# Fitting an antibody to a phosphoribosyltransferase domain

A phenylalanine flanked by two leucines on a helical stretch was the most distinctive residue of this antibody's site. The target was a phosphoribosyltransferase domain-containing protein from Balneolaceae, and the binder was an antibody Fv. Every structure and every shift in binding described here was computed, and none was checked by experiment.

Target sequence: MMILLDSKHMHRTIKRMSYQILEEAGDSSVCLVGINSRGFALAGILKESLDEVMPNPADIYQFREKSDETILFRNPPSESQILVIVDDVIFSGETMFNCFQKIPELFLYQKICVTVLADRGHRKFPILAGIVGLHVPTKLNEHVELLLDGNKPGQLVLIKR

Starting antibody: VH: QVQLVQSGAEVKKPGSSVKVSCKASGGFSGYYVVSWVRQAPGQGLEWMGGIIILVGKPNYAQKFQGRVTITADESSAYMELSSLRSEDTAVYYCATGNLGISPNIFEYWGQGTLVTVSS VL: DIQMTQSPSTLSASVGDRVTITCRASQNIRKFLAWYQQKPGKAPNLLIYKASHLHTGVPSRFSGSGSGTEFTLTISSLQPDDLATYYCQQHAKNVTFGQGTKVEVK

Here is the predicted structure of the unmutated complex.
Amino acid sequence: MMILLDSKHMHRTIKRMSYQILEEAGDSSVCLVGINSRGFALAGILKESLDEVMPNPADIYQFREKSDETILFRNPPSESQILVIVDDVIFSGETMFNCFQKIPELFLYQKICVTVLADRGHRKFPILAGIVGLHVPTKLNEHVELLLDGNKPGQLVLIKR
Amino acid sequence: QVQLVQSGAEVKKPGSSVKVSCKASGGFSGYYVVSWVRQAPGQGLEWMGGIIILVGKPNYAQKFQGRVTITADESSAYMELSSLRSEDTAVYYCATGNLGISPNIFEYWGQGTLVTVSS
Amino acid sequence: DIQMTQSPSTLSASVGDRVTITCRASQNIRKFLAWYQQKPGKAPNLLIYKASHLHTGVPSRFSGSGSGTEFTLTISSLQPDDLATYYCQQHAKNVTFGQGTKVEVK
């Protein structure tokens, strides 16, 4: 197991990613959708950073890939919001594609951003992350994972199998 | 850069339907929105609707709701307009946008397809 | 529906002139306005989006400004190649185009 980002470097990376989200939003508010437990944990830190500087708090929701539950959006989508879909790692893009399938009324957002902490580069689905923490070209026997400390991001690691 | 190639010109009778195709060389990115815009002779541009390629979800302009159907596959998008009238005579363009900029901006355009509706 | 009104409908100017085209929205669209150029017999080309962002490859003599309900496309020094019809387009809620402004070079 190799550490790609320790806690300190990871939090600096997430802070940079939050400024990139701020730039994409402009005058729009932000709607965050975190994928599964790890994407939701990352979205939480992004929300903390965004809320420090934005006039309105970012909305945050969780997409759970292995659940039949529908995401219940508190606010309907509008042109005054950007949608930011957040995951820890993107590889084939399949999980991200499934998330897009479950979000209603995608046309109504001002724009849609895909944000990941790590991009492994082996895409099967036609999805490009617009905001990337770290580009990690991996071999097929390598796995990148965000380790959680409780319900918060801890370290980003590379695991050989 | 995307190159869009549309199907050829068509002559149709009132009451019939037309289906125009739009093909992207190298296929569509899932981040693309393919939209259809028409222009009657000597007139301005009129948006008809679009489709998000990744999930196949269309959005229609209210004026065309019920008459237009927009579909897509990995490399092509299609627009079908039914119950044709003479005022539907126009050049029909397909155009692409990018969800990361806006679903409603048109960066790349096909060459246009003339559809003539006459008795 | 958001209505888009352009002025003037037709404009004649000399090479080198500064040209201004205006576009008014029927309601506040913040900065979500695009400009397109269409030459005779050809498809439109995107010039500007989000009121002032110049699309890749567009000459720097083109600029856009405005927010809310009033928007302007400016050509700082008209060239012969700028003979075209120009359309504004809101991208805040669905899509609506202005009626167009035809620019003729004297």

At each step, a script altered the parent sequence, meaning the best design so far. Antibody residues carry a VH or VL label and are numbered sequentially along each chain. Unlabelled residues, such as that phenylalanine, F107, belong to the target.

## CDR-H1 and CDR-H2

The first step was VH Y31→N in CDR-H1. The tyrosine's contacts were unknown, because the starting antibody could not be placed reliably on the target. The variant scored far above the start and became the parent sequence. Its asparagine lay against L128 and hydrogen-bonded to that residue's backbone, suggesting that a short polar side chain fitted where a bulky ring did not.

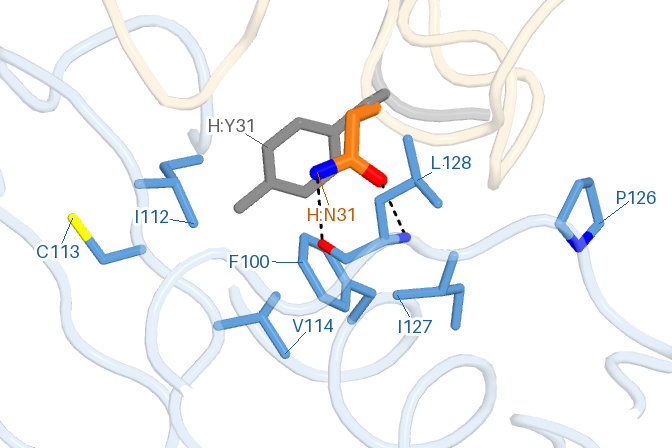
VH Y31→N near target P126, I127 and L128, with the old side chain in gray, the new one in orange and target residues in blue. Throughout, dashed lines are the polar contacts of just the one model drawn; the text counts only contacts that most of the models share.

Next came VH K57→R in CDR-H2, where lysine rested on Q101 and hydrogen-bonded to the backbone of Q101 and I103. The change was predicted to be harmless but no help, so lysine stayed. Arginine also reached the backbone of F100, yet either positive side chain apparently served these carbonyls about equally well.

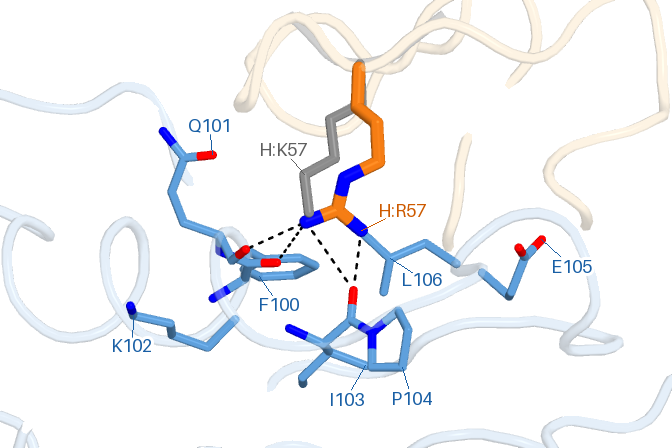
VH K57→R beside target F100, Q101 and I103.

## CDR-H3 and the loops around it

The third step combined VH S29→A + VH L99→P + VL K50→S. The serine had grazed P126 and L128, the leucine had leaned on I112 and paired with it backbone to backbone, and the lysine had sat near the like-charged K111. The set was predicted to destabilize the complex greatly and was dropped. No reliable pose remained. Proline lacks a backbone NH and may have broken the pairing, though it was never tested alone.

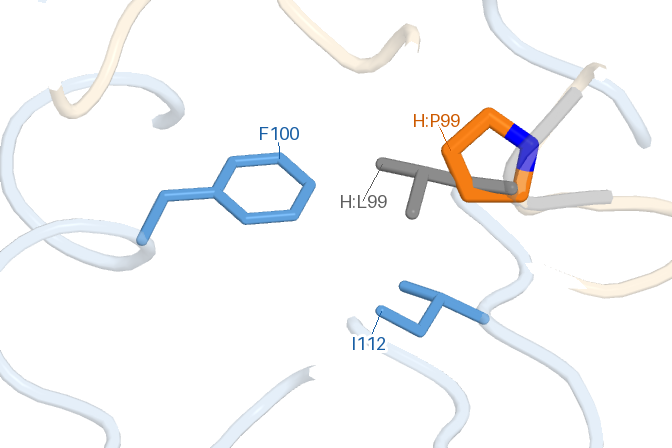
VH L99→P with target F100 and I112.

VH L99→I + VL H91→Y replaced the same leucine on I112, along with a CDR-L3 histidine that had no consistent target contact. The pair scored level with the parent sequence and was not kept. Isoleucine preserved the backbone pairing and added contact with F100, the tyrosine brushed E79 and Q110, and VH S102 gained a hydrogen bond to the Q110 backbone. These additions brought no evident advantage.

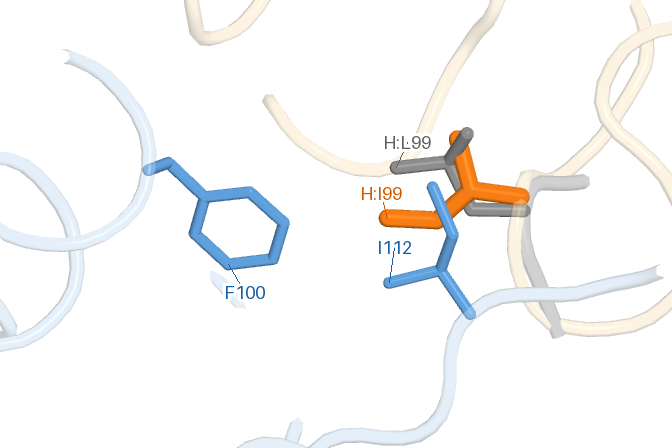
VH L99→I with target F100 and I112.

VH S102→E altered a CDR-H3 serine that lightly touched Q110 and K111. It was predicted to weaken binding sharply and was discarded. The antibody no longer had a dependable placement. An acid near K111 might look attractive, but glutamate may have been too large, or too costly to strip of water there.

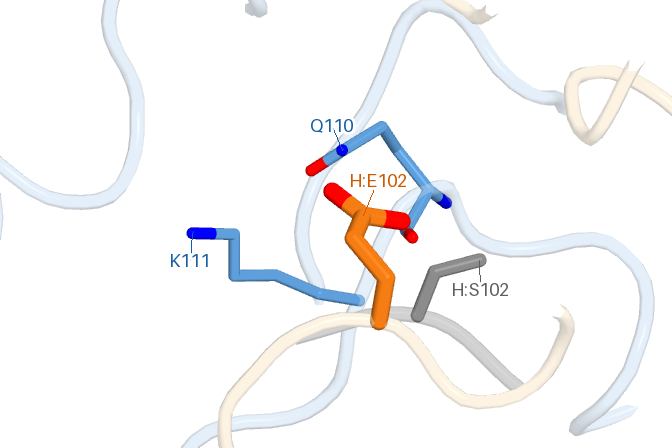
VH S102→E, overlaid on the parent sequence's pose, near target Q110 and K111.

In CDR-H2, VH I52→M exchanged an isoleucine nestled against L106 and F107. The result was inferior by the score, and isoleucine remained. Methionine touched the same residues, but VH K57 no longer rested on Q101. The stiffer, branched isoleucine probably held this hydrophobic contact in better shape.

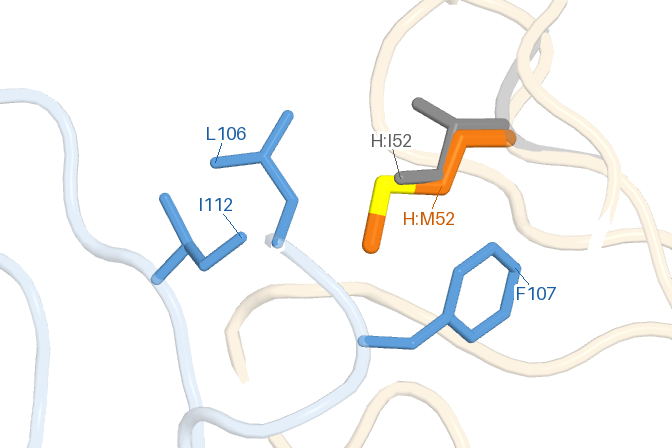
VH I52→M beside target L106, F107 and I112.

VH L99→E + VL K93→R changed the leucine paired with I112 and a CDR-L3 lysine lying against E79. The variant scored far below the parent sequence and was set aside. It could not be docked with confidence. A charge against hydrophobic I112 seemed the likelier cause, but the two changes were not separated.

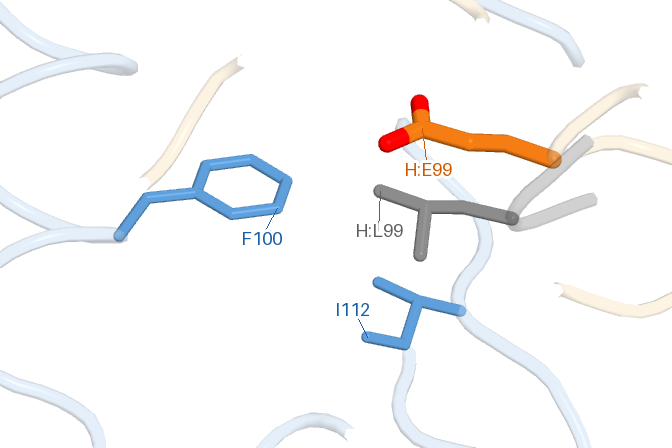
VH L99→E, overlaid on the parent sequence's pose, near target F100 and I112.

VH L99→M then changed that partner of I112 on its own. The predicted effect was neutral, and leucine stayed. Methionine kept the backbone pairing and reached F100, while VH V55 shifted from Q101 to L106 and VH K57 lost its bond to I103. The position seemed to accept several hydrophobic shapes, provided the backbone could still pair.

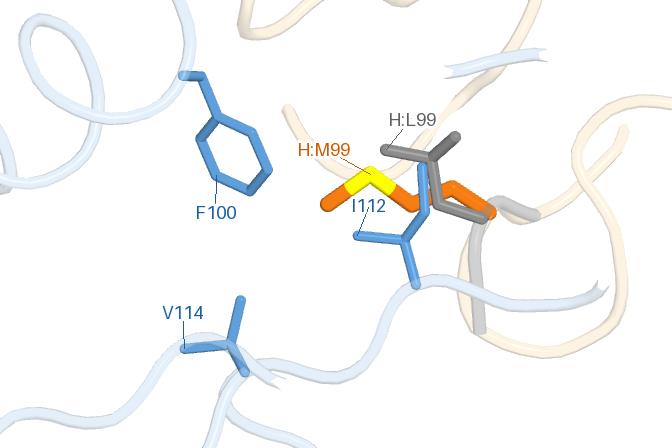
VH L99→M with target F100, I112 and V114.

The next step was VH I51→M + VH P103→H + VL K31→R. The isoleucine had skimmed F107, the proline had pressed against it, and the lysine had just reached D27. Together the changes were predicted to be very harmful, and none was retained. With no trustworthy pose, contacts could not explain the loss, although a polar histidine ring may have fitted poorly beside F107.

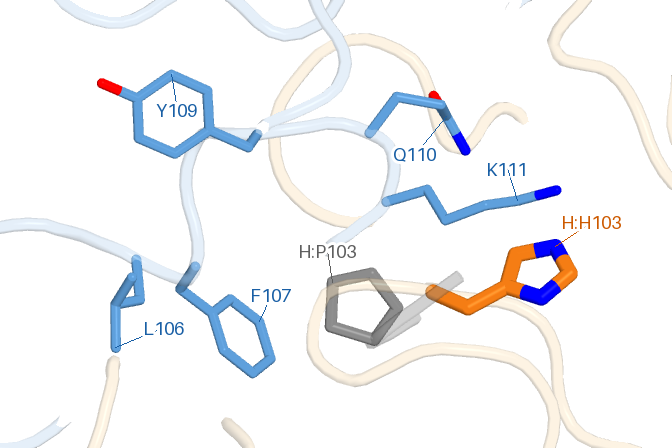
VH P103→H among target L106, F107, Y109, Q110 and K111.

## Around target F107 and Q110

VH P58→T + VL A92→L replaced two residues with only glancing contacts, the proline with F107 and the alanine with E79. The pair was predicted to stabilize the complex and entered the parent sequence. Threonine still hardly met F107, but leucine settled against E79 and its backbone hydrogen-bonded to Q110. VH K57 also bonded to the F100 backbone, and VH L99 gained contact with F100. Better filling by leucine or a loop freed of proline could each have contributed.

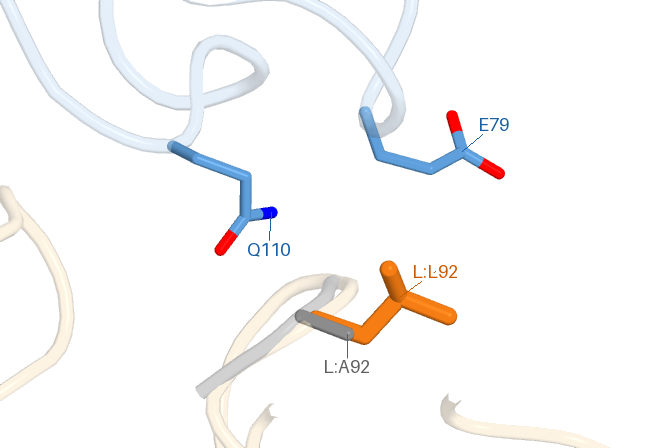
VL A92→L beside target E79 and Q110.

VH N104→R changed a CDR-H3 asparagine that hydrogen-bonded to the F107 backbone. It scored above the parent sequence and was carried forward. Arginine bonded to the backbone of both F107 and Y109, and VL R30 gained a bond to S28, although VH L99 slipped off F100. Carbonyls near a helix end often lack partners, which plausibly suited a long, positively charged donor.

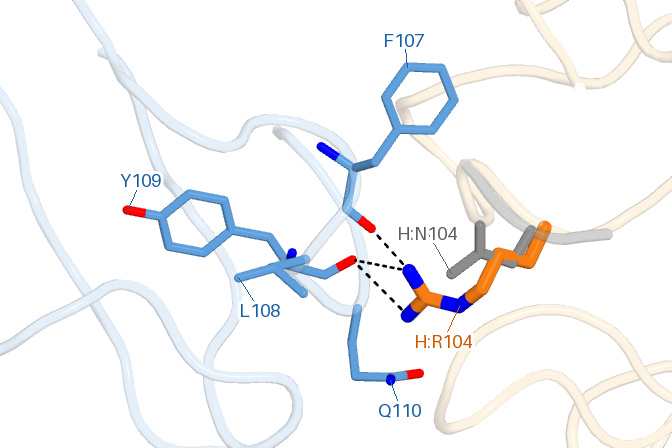
VH N104→R with target F107, L108, Y109 and Q110.

## The target backbone from F100 to I112

In VH V33→I + VH K57→R + VH G100→F, the valine had rested on F107, the lysine had bonded to the Q101 and I103 backbone, and the glycine had faintly touched E24, K111 and I112. The combination was predicted to weaken binding and was rejected. Isoleucine stayed on F107, arginine added the F100 backbone and L106, and phenylalanine met I112, V114 and L128. These richer contacts did not explain the decline, though losing glycine may have strained CDR-H3.

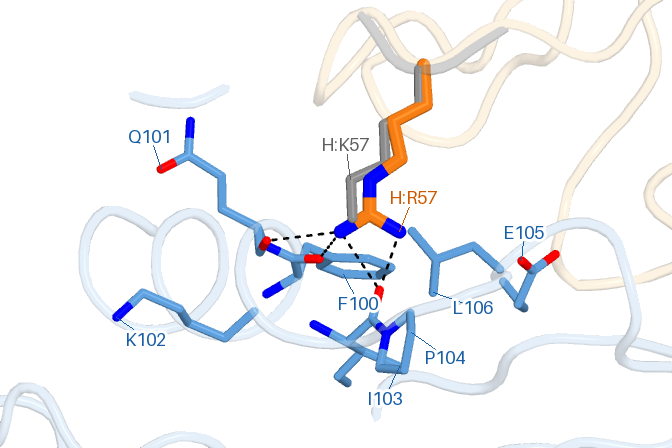
VH K57→R near target F100, Q101, I103 and L106.

VH K57→R + VH G100→F + VL R30→E changed the same lysine and glycine, plus a CDR-L1 arginine that lay on D27 and bonded to its backbone and to S28. This design scored below the parent sequence, which stood. VH R57 again reached F100 and L106, the new phenylalanine met I112 and V114, and the glutamate bonded to S80, which VL F32 now touched. However, VH N31 lost L128 and VH V55 lost F97, perhaps because the added ring displaced neighboring loops.

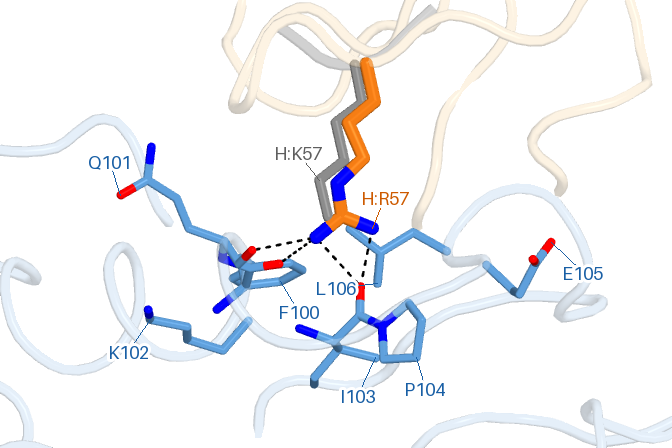
VH K57→R along target residues F100 to L106.

VH R104→I replaced the arginine bonded to the F107 and Y109 backbone. The change was predicted to be harmful, so arginine was retained. Isoleucine merely grazed F107, and VL R30 lost its bond to S28. Unlike asparagine or arginine, its side chain could donate no hydrogen bond, which was probably this position's main job.

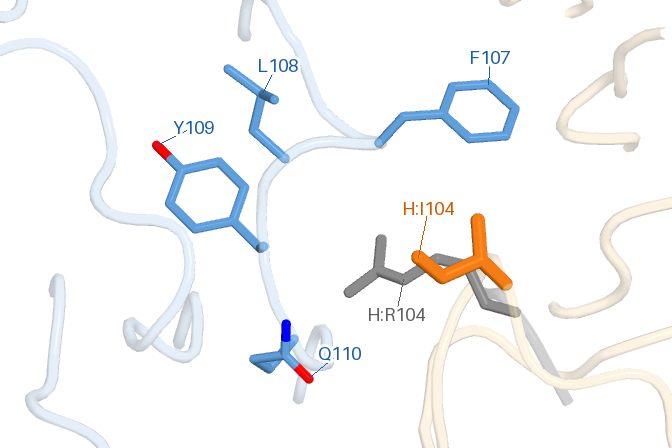
VH R104→I with target F107, L108, Y109 and Q110.

VH L99→I returned, now alone, to the leucine paired with I112. It scored about the same as the parent sequence and was not adopted. Isoleucine maintained the pairing and touched F100, while VL R30 lost its bond to D27. The similar hydrophobic side chains again looked interchangeable.

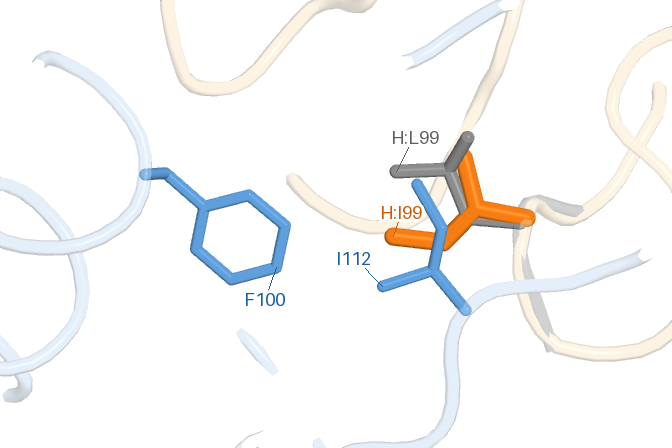
VH L99→I beside target F100 and I112.

VH I52→M + VH G100→F altered the isoleucine on L106 and F107 and the glycine near E24, K111 and I112. The pair was far inferior by the score and was dropped. Methionine kept the old contacts and phenylalanine met I112, V114 and L128, but VH N31 again lost hold of L128. Methionine alone had already scored below an earlier parent sequence, and crowding by the ring may have added to that cost.

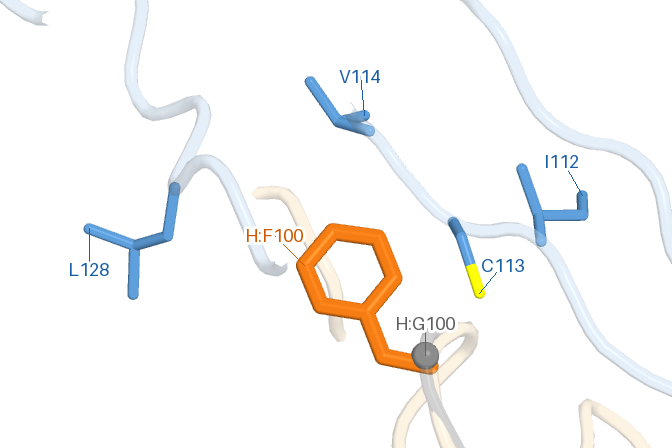
VH G100→F near target I112, C113, V114 and L128.

VH K57→R + VH P103→L + VL R30→E replaced the lysine bonded to Q101 and I103, the proline on F107, and the arginine at D27 and S28. The set was predicted to strengthen binding and became the parent sequence. Leucine lay against F107, Y109, Q110, K111 and I112, and its backbone paired with that of Q110. Arginine added F100 and L106, glutamate bonded to S80, and VL F32 and VL L92 also met S80. The other two changes had scored below the same parent when combined with VH G100→F, so leucine, with its reach and free backbone NH, was a plausible contributor, though it was never isolated.

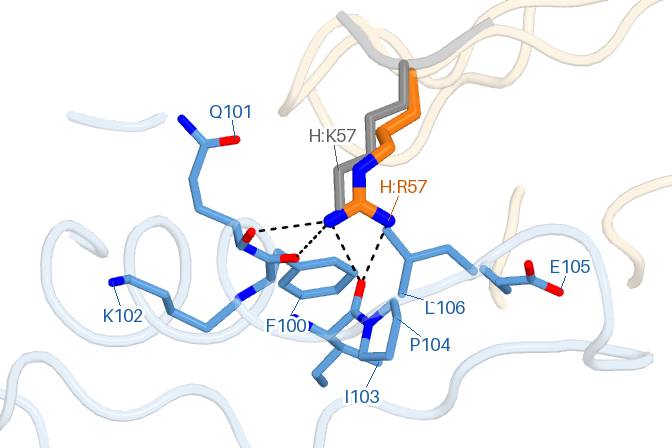
VH K57→R beside target F100, Q101, I103 and L106.

## The whole interface

That step gave the best design, which scored far above the start and had a confidently predicted interface. It carried VH Y31→N + VH K57→R + VH P58→T + VH P103→L + VH N104→R + VL R30→E + VL A92→L.

Final antibody: VH: QVQLVQSGAEVKKPGSSVKVSCKASGGFSGNYVVSWVRQAPGQGLEWMGGIIILVGRTNYAQKFQGRVTITADESSAYMELSSLRSEDTAVYYCATGNLGISLRIFEYWGQGTLVTVSS VL: DIQMTQSPSTLSASVGDRVTITCRASQNIEKFLAWYQQKPGKAPNLLIYKASHLHTGVPSRFSGSGSGTEFTLTISSLQPDDLATYYCQQHLKNVTFGQGTKVEVK

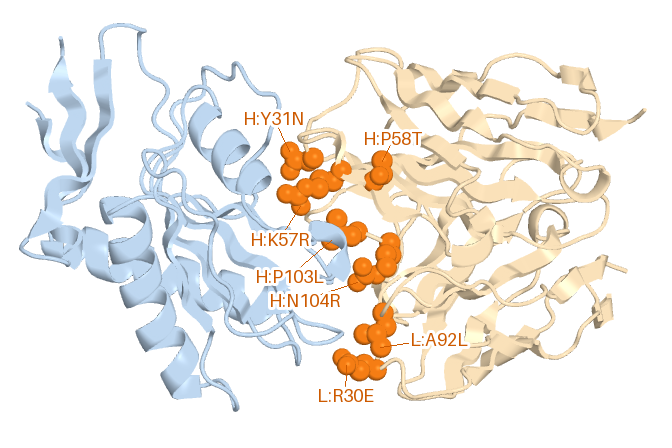
The final complex, with the target in pale blue, the antibody in pale orange and side chains that differ from the start as orange spheres.

The predictions favored aliphatic side chains over the target's hydrophobic patch: VH V33, VH I52 and VH L103 around F107, and VH L54 and VH V55 on F97 and F100. Around that core they favored hydrogen bonds to the target's backbone, from a small asparagine at VH 31, lysine or arginine at VH 57, and arginine at VH 104. CDR-H3 also paired its own backbone with Q110 and I112, with leucine, isoleucine or methionine all acceptable at VH 99. VL covered the polar edge at E79, S80 and Q110, including a salt bridge from VL K93 to E79.

The predictions argued against tyrosine at VH 31, methionine at VH 52, glutamate at VH 102 and isoleucine at VH 104. Proline or glutamate at VH 99, phenylalanine at VH 100 and histidine at VH 103 also looked best avoided, though they were tried only in combinations. Overall, the favored binder covered the hydrophobic patch and satisfied the surrounding backbone without crowding its own loops.